# Shaping a minibinder against a DUF192 domain-containing protein

The target is a DUF192 domain-containing protein from Methylacidiphilum caldifontis, possibly a single domain of the full protein. The site consists mostly of loops, with a short helical stretch, and mixes aromatic, proline and basic side chains.

Target sequence: MLIIFIFFFPWLIKGEESVRTVTLVGKLPYQRLLAEVVWKSEDLRRGLMYREKLPEDRGMLFVLPYEQKAVFWMKNTRIPLSIAFMDKTGMILEIYSMKPFDLTPLPSRSSSVKFALEVNEGWFQRHKITAGDQLNPLDISWDKLLNLLTSN

Starting minibinder, 71 residues: MKYIIKDLKYKGKIYELKVRKIAQTKDNLFFIVIDPDTNEETETILLISREDGKIKTYLFDPGGVLLKEFE

Predicted complex (target, then binder):
Amino acid sequence: MLIIFIFFFPWLIKGEESVRTVTLVGKLPYQRLLAEVVWKSEDLRRGLMYREKLPEDRGMLFVLPYEQKAVFWMKNTRIPLSIAFMDKTGMILEIYSMKPFDLTPLPSRSSSVKFALEVNEGWFQRHKITAGDQLNPLDISWDKLLNLLTSN
Amino acid sequence: MKYIIKDLKYKGKIYELKVRKIAQTKDNLFFIVIDPDTNEETETILLISREDGKIKTYLFDPGGVLLKEFE
């Protein structure tokens, strides 16, 4: 059973490819989220597709290769999500709700998006986070985090 | 419904894309790009957007990364 499970997840079989996570924090103590970090093309494409659930204190941080206009959709995504488009300093530019399985793509209004953060629908509101607020990695700067991703 | 989008200009070259419309909003048309050789849908998205009275056209890869902004 265990061998079959490992075989179905080939990136787990290699063991050297680590899944990066980062704790993102805001101004207030309850503004805290453990985010999976994705930056490679296939991981950006997959995102949270096919997942059955996302714990309330978990999310996914998408790291785009350049500041740009971004587009996201809910293809194959059953978890109701909210998304924040963020600039390279970690400032939230825009927040949207996304409906499960909605194939209508959602483009950012900004052309300066470096990160996208997907969380459970309503998470930002429940944690009193709005556009203009800042999220930062705990114990590491944005620049240092980005250097670790690009050096791999 | 499939279309051929012509006269897409990028860095001095003209592109032509076979596409299927997947969605429309007030200001945006979204298409999926079709491989002209295999006639299979890719995961590349073409966005034609009305922004501040101007038409802007963007091509994104499957992960939402901007590939081209056409002229």

All structures and effects on binding described here are computational predictions, not measurements.

At the start, the binder's strands lie against target Val71, Trp73, Pro105 and Pro107, while its loops meet target Arg45, Pro65, Gln68 and Lys69. Each round edits the working design, the best binder so far, and is compared with it.

## Round 1

The combination p.Leu29Ile + p.Thr38Asp + p.Ile45Phe + p.Lys68Tyr is predicted to be neutral. Only binder position 45, on a strand, steadily contacts the target: isoleucine packs on target Trp73, phenylalanine on target Val71. Small gains and losses elsewhere may cancel, and the edits are not kept.

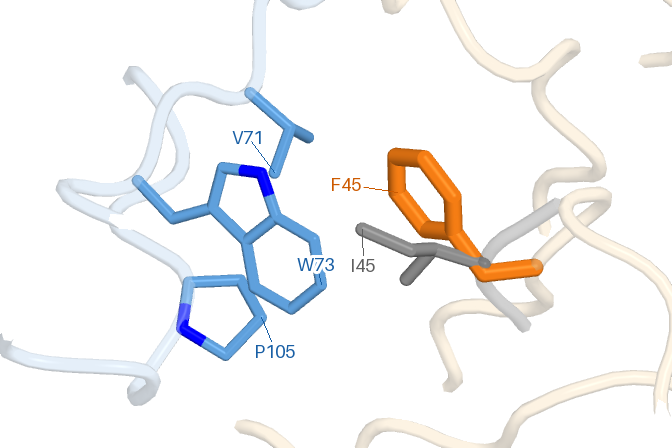
The p.Ile45Phe edit beside target Val71, Trp73 and Pro105, with the old side chain gray, the new one orange and target residues blue. Throughout, dashed lines are the polar contacts of just the one model drawn; the discussion ignores those that don't recur across predictions.

## Round 2

With p.Glu43Asp, predicted affinity is essentially unchanged. The shorter loop residue forms a salt bridge with target Lys75 instead of Arg45. Either basic partner seems to serve, and the glutamate stays.

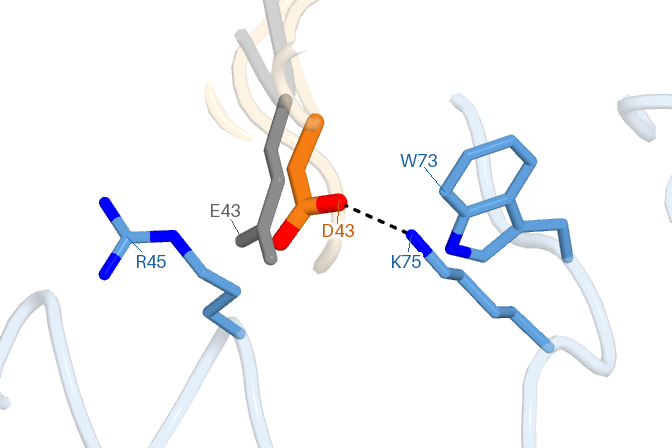
The p.Glu43Asp edit with target Arg45, Trp73 and Lys75.

## Round 3

Predicted affinity increases with p.Gly64His. The binder's loop glycine only grazes the target, whereas histidine hydrogen-bonds to the backbone of target Leu44 and Val71 and packs on target Phe72. Its polar, aromatic ring probably fills unused space while satisfying backbone groups. The edit enters the working design.

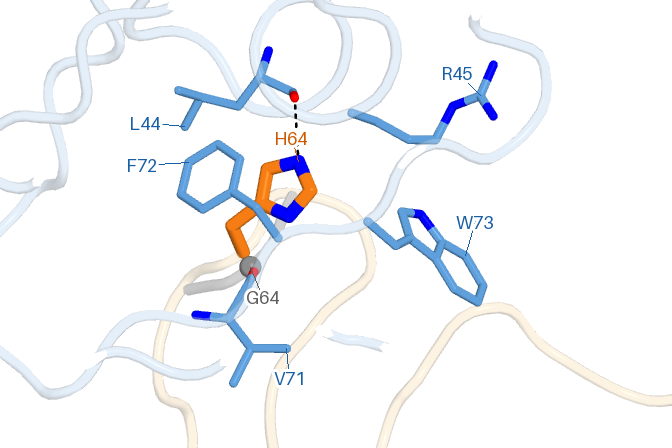
The p.Gly64His edit among target Leu44, Arg45, Val71, Phe72 and Trp73.

## Round 4

The edit p.Leu66His is predicted to diminish binding sharply and is discarded. Binder Leu66 packs on target Gln68 and makes backbone hydrogen bonds to target Tyr66 and Gln68; histidine merely brushes Tyr66. Binder His64 also loses its bond to target Leu44, suggesting that the leucine helps seat the whole loop.

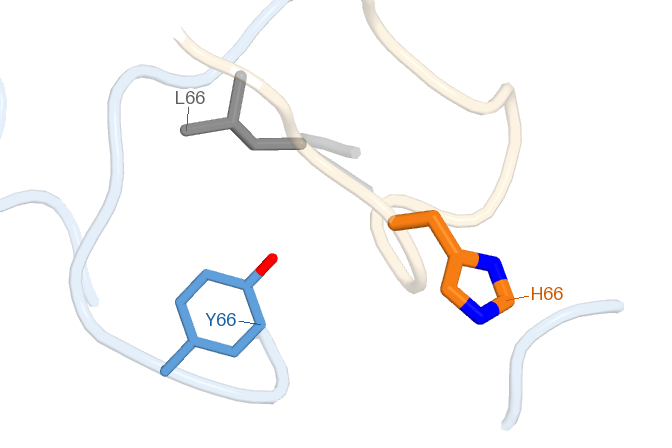
The p.Leu66His edit near target Tyr66, with the old binder laid onto the new pose.

## Round 5

Predicted affinity is lower with p.Gly63Gln. Glutamine packs on Ser41 and Leu44 in the target's helix, which glycine hardly reaches, so the added contacts do not explain the decline. The binder loop may need glycine's small size or backbone freedom, and glycine is retained.

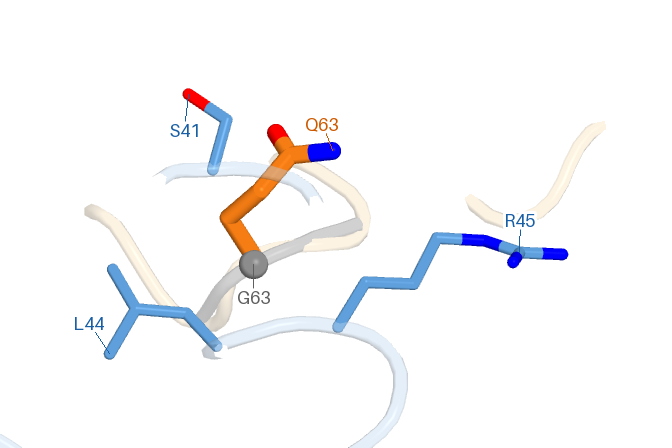
The p.Gly63Gln edit facing target Ser41, Leu44 and Arg45.

## Round 6

The variant p.Ala23Gly + p.Glu43Asp + p.Ile45Phe + p.Phe60Leu scores far below the working design and is dropped. It cannot be placed reliably on the target, so its contacts are unknown. Beforehand, binder Ala23 packs on target Thr104, and binder Phe60 on target Lys69, Ala70 and Val71. Shrinking these strand residues is a plausible cause, since the other edits appeared in neutral rounds, but neither is isolated.

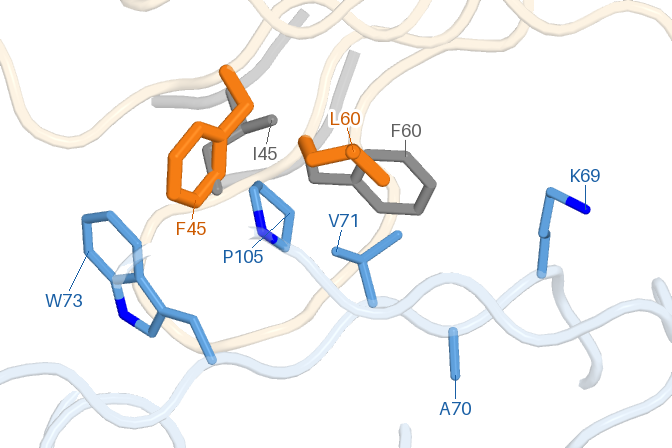
The p.Ile45Phe and p.Phe60Leu edits with target Lys69, Ala70, Val71, Trp73 and Pro105.

## Round 7

Predicted affinity decreases steeply with p.Leu66Arg. The long, charged side chain has only a glancing contact with target Tyr66, and leucine's backbone bonds and packing on target Gln68 disappear. Like histidine, arginine seems unable to reproduce the fit of leucine, which remains.

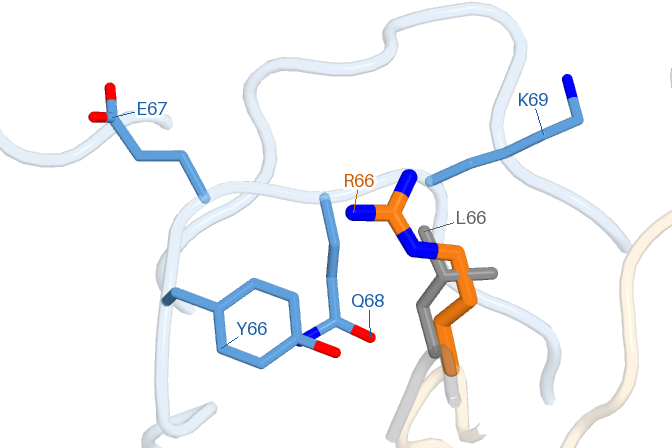
The p.Leu66Arg edit beside target Tyr66, Glu67, Gln68 and Lys69.

## Round 8

The edit p.Leu67Ile is predicted to be beneficial and is carried forward. Both side chains scarcely meet target Tyr66, but binder Ile22 and Glu43 now pack on target Trp73. The effect is probably indirect: isoleucine, being beta-branched, suits a strand and may steady this one just after the contact loop.

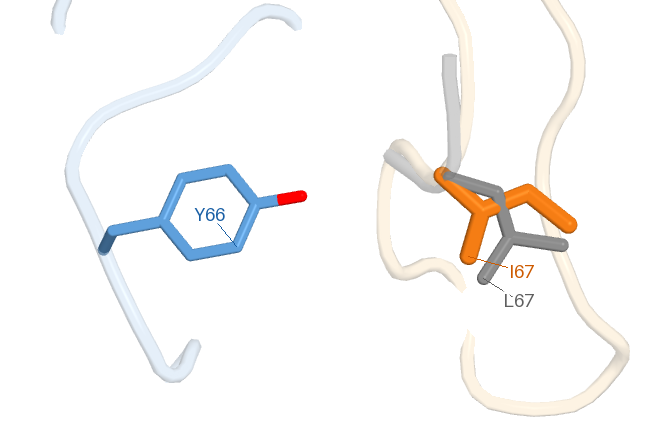
The p.Leu67Ile edit near target Tyr66.

## Round 9

Predicted affinity hardly moves with p.Asn39Gly. Neither residue at this binder loop position makes a lasting contact with the target, so the interface has little to gain or lose. The working design is unchanged.

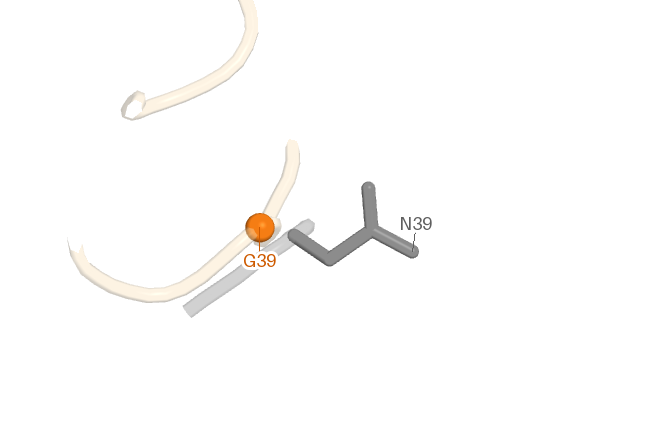
The p.Asn39Gly edit, with no target residue close enough to be drawn.

## Round 10

Together, p.Ile22Val + p.Phe30Ile + p.Ile32Phe + p.Glu51Ala are predicted to be deleterious. Binder Val22 keeps target Pro105 but loses Trp73, and binder Ala51 cannot form glutamate's salt bridge to target Lys69. Binder Ile30 preserves the packing on target Pro105 and Pro107, while binder Phe32 adds Pro105 to its Trp73 contact. With binder Ile45 also leaving the tryptophan, the losses may outweigh the gains, though no single edit can be blamed. None is kept.

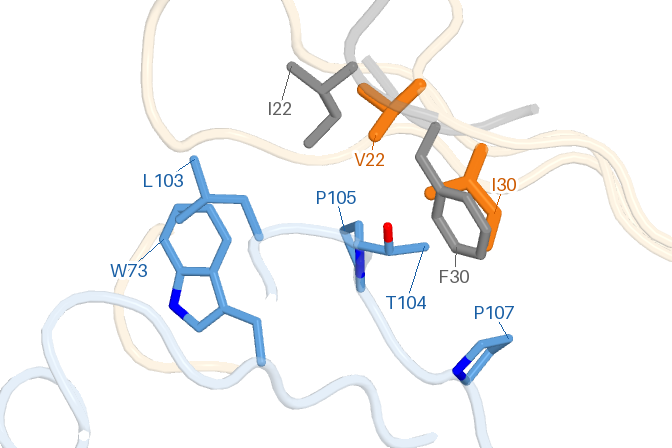
The p.Ile22Val and p.Phe30Ile edits against target Trp73, Leu103, Thr104, Pro105 and Pro107.

## Round 11

On its own, p.Glu51Met scores below the working design and is not adopted. The loop glutamate's salt bridge to target Lys69 gives way to a marginal contact with target Arg109. The likely cost is losing that charge pairing with little in return.

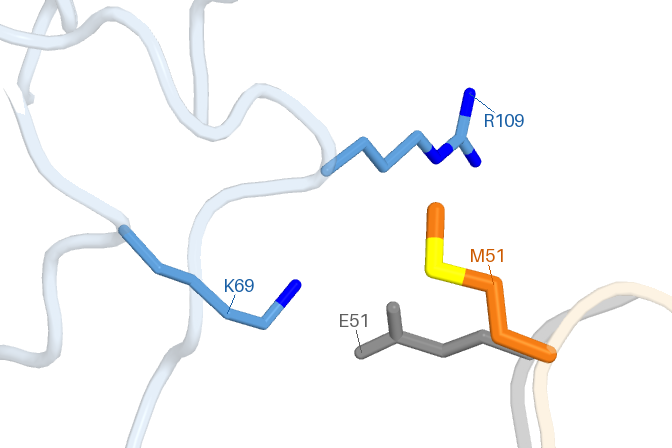
The p.Glu51Met edit with target Lys69 and Arg109.

## Round 12

The set p.Thr44Tyr + p.Leu47Met + p.Glu51Met + p.Glu69Gln is predicted to boost binding, and all four edits join the working design. On the strand, binder Met47 packs on target Val71 and Pro107, which leucine only skims. Binder Met51 now packs on target Pro107 and Arg109, and binder Asp52 takes over the salt bridge to target Lys69. Binder positions 44 and 69 make no steady target contact before or after.

The replacement bridge and fuller packing may explain why Met51 is accommodated here but not alone, although the credit cannot be divided among the edits.

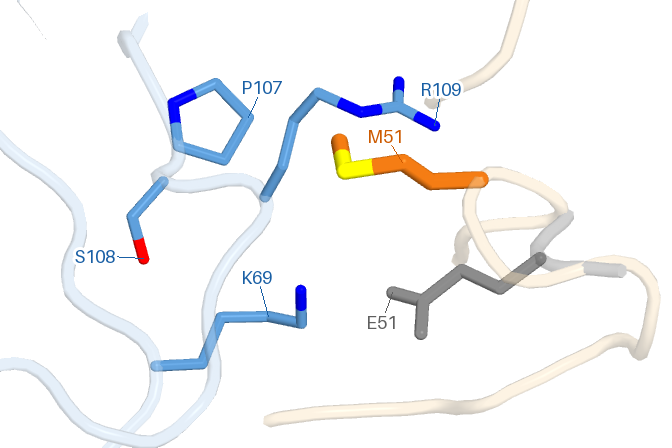
The p.Glu51Met edit among target Lys69, Pro107, Ser108 and Arg109.

## Round 13

Predicted affinity is much lower with p.Leu66Phe, so leucine stays. Phenylalanine preserves the backbone bonds to target Tyr66 and Gln68 and the packing on Gln68. Elsewhere, binder Glu43, Met47 and His64 lose contacts with target Trp73, Val71 and Gln68, respectively. The bulkier ring may shift the binder, and hydrophobicity alone appears insufficient.

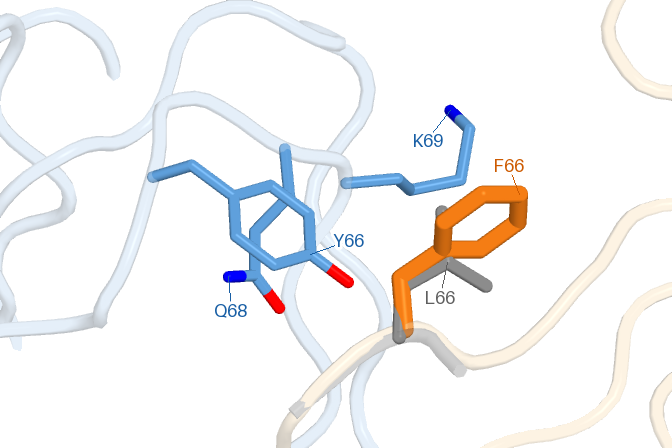
The p.Leu66Phe edit beside target Tyr66, Gln68 and Lys69.

## Round 14

The edit p.Leu66Val is predicted to be strongly deleterious and is set aside. The smaller valine also keeps leucine's local contacts, yet binder Ile22 and Glu43 leave target Trp73, and binder Phe60 leaves target Lys69. Local contacts do not account for so large a drop; leucine's exact shape may position the rest of the interface.

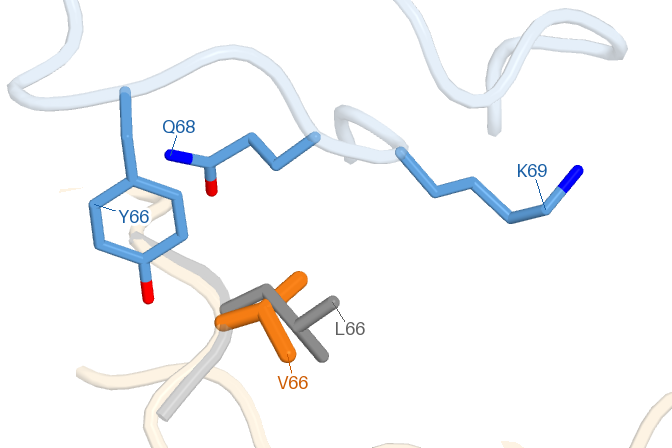
The p.Leu66Val edit beside target Tyr66, Gln68 and Lys69.

## Round 15

With p.Phe30Trp + p.Glu43Leu + p.Tyr58Trp + p.Gly63Glu, predicted affinity decreases greatly, and the set is rejected. No trustworthy arrangement of the complex emerges. The edits enlarge the binder rings that rested on target Pro105, Pro107 and Lys69, remove the acid paired with target Arg45 and Lys75, and replace the loop glycine. Any of these could contribute.

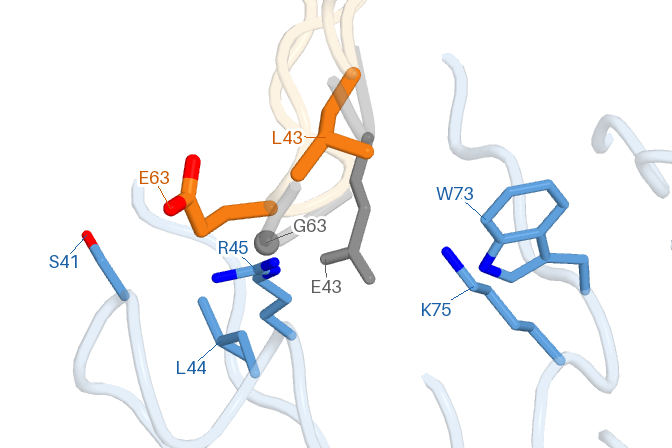
The p.Glu43Leu and p.Gly63Glu edits with target Ser41, Leu44, Arg45, Trp73 and Lys75.

## Round 16

The variant p.Glu43Arg + p.Asp52Gly + p.Phe60His + p.Leu66Met scores far below the working design and is not retained. Binder Arg43 puts a positive charge beside target Arg45 where an acid had paired with it, and binder Gly52 gives up the bridge to target Lys69. Binder Met66 keeps its backbone bonds but stops packing on target Gln68. Binder His60 trades packing on target Lys69 for hydrogen bonds to the Lys69 and Val71 backbone, which apparently cannot offset the combined losses.

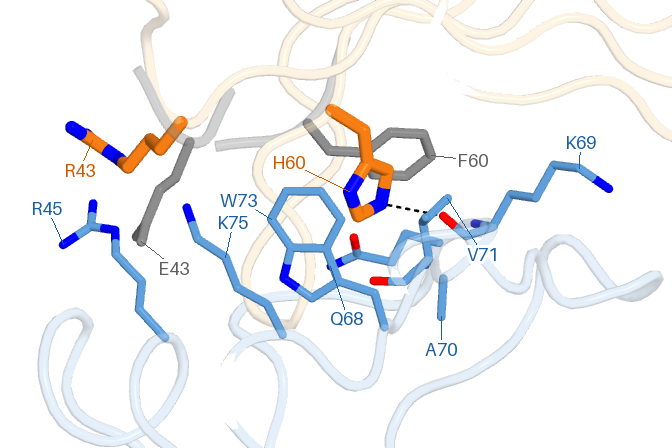
The p.Phe60His and p.Glu43Arg edits with target Arg45, Gln68, Lys69, Ala70, Val71, Trp73 and Lys75.

## Round 17

Predicted affinity decreases with p.Val65Ala. The binder's loop valine packs on target Pro65 and Tyr66, but alanine reaches only the proline. Binder Met47, Phe60 and His64 also shed contacts, suggesting that valine's bulk helps brace the loop. Valine is kept.

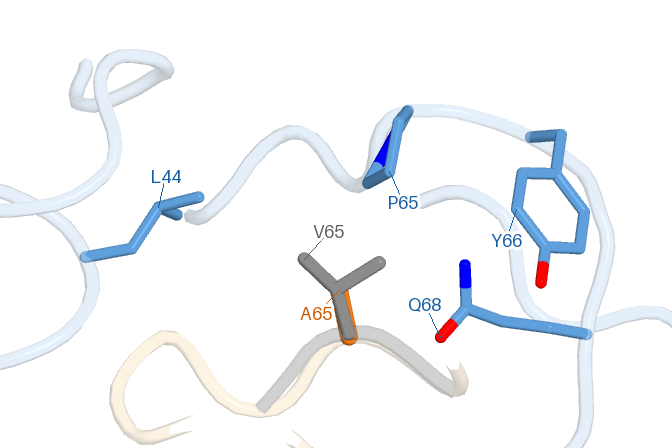
The p.Val65Ala edit near target Leu44, Pro65, Tyr66 and Gln68.

## Round 18

The combination p.Glu40Asp + p.Thr42Asp + p.Glu43Asp + p.Ile45Met is predicted to be neutral and is not carried forward. Binder Asp43 maintains the bridges to target Arg45 and Lys75, and binder Met45 packs on target Trp73 and Pro105 as isoleucine does. Binder position 40 remains out of contact. Binder Asp42 adds a bridge to target Arg45, perhaps redundant because that arginine already has a partner.

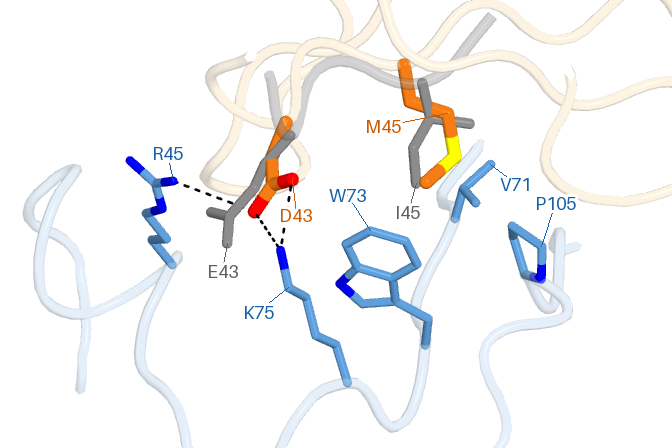
The p.Glu43Asp and p.Ile45Met edits with target Arg45, Val71, Trp73, Lys75 and Pro105.

## The final design and what the target favors

The best design overall is that of round 12, carrying p.Thr44Tyr + p.Leu47Met + p.Glu51Met + p.Gly64His + p.Leu67Ile + p.Glu69Gln. Its predicted affinity is far higher than that of the start, and its interface is modelled with confidence.

Final sequence: MKYIIKDLKYKGKIYELKVRKIAQTKDNLFFIVIDPDTNEETEYILMISRMDGKIKTYLFDPGHVLIKQFE

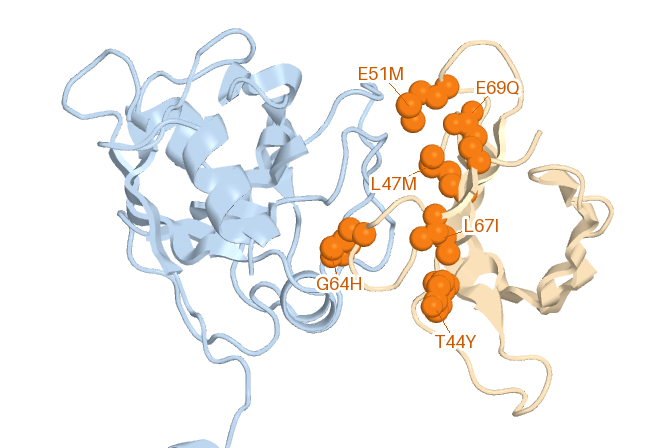
The final complex, with the target pale blue, the binder pale orange and side chains that differ from the start as orange spheres.

The predictions favor a closely fitted binder loop: glycine at 63, histidine at 64 to bond with the backbone of target Leu44 and Val71, valine at 65 against target Pro65 and Tyr66, and leucine at 66 against target Gln68. Isoleucine is preferred at 67, just beyond the loop.

They also favor a hydrophobic binder face over target Val71, Trp73, Pro105 and Pro107, supplied by Ile22, Phe30, Ile32, Ile45, Met47 and Phe60, although these residues are varied only in combination. Acids complete the interface: glutamate or aspartate at binder position 43 for target Arg45 and Lys75, and one at 51 or 52 for target Lys69. Methionine at 51 is favored only alongside the other edits of round 12, where binder Asp52 supplies that bridge.

Above all, the predictions argue against replacing binder Leu66, whether with a polar, larger or smaller residue. They also discourage enlarging binder Gly63, trimming binder Val65 and leaving target Lys69 without an acid, and, less certainly, placing a positive charge beside target Arg45.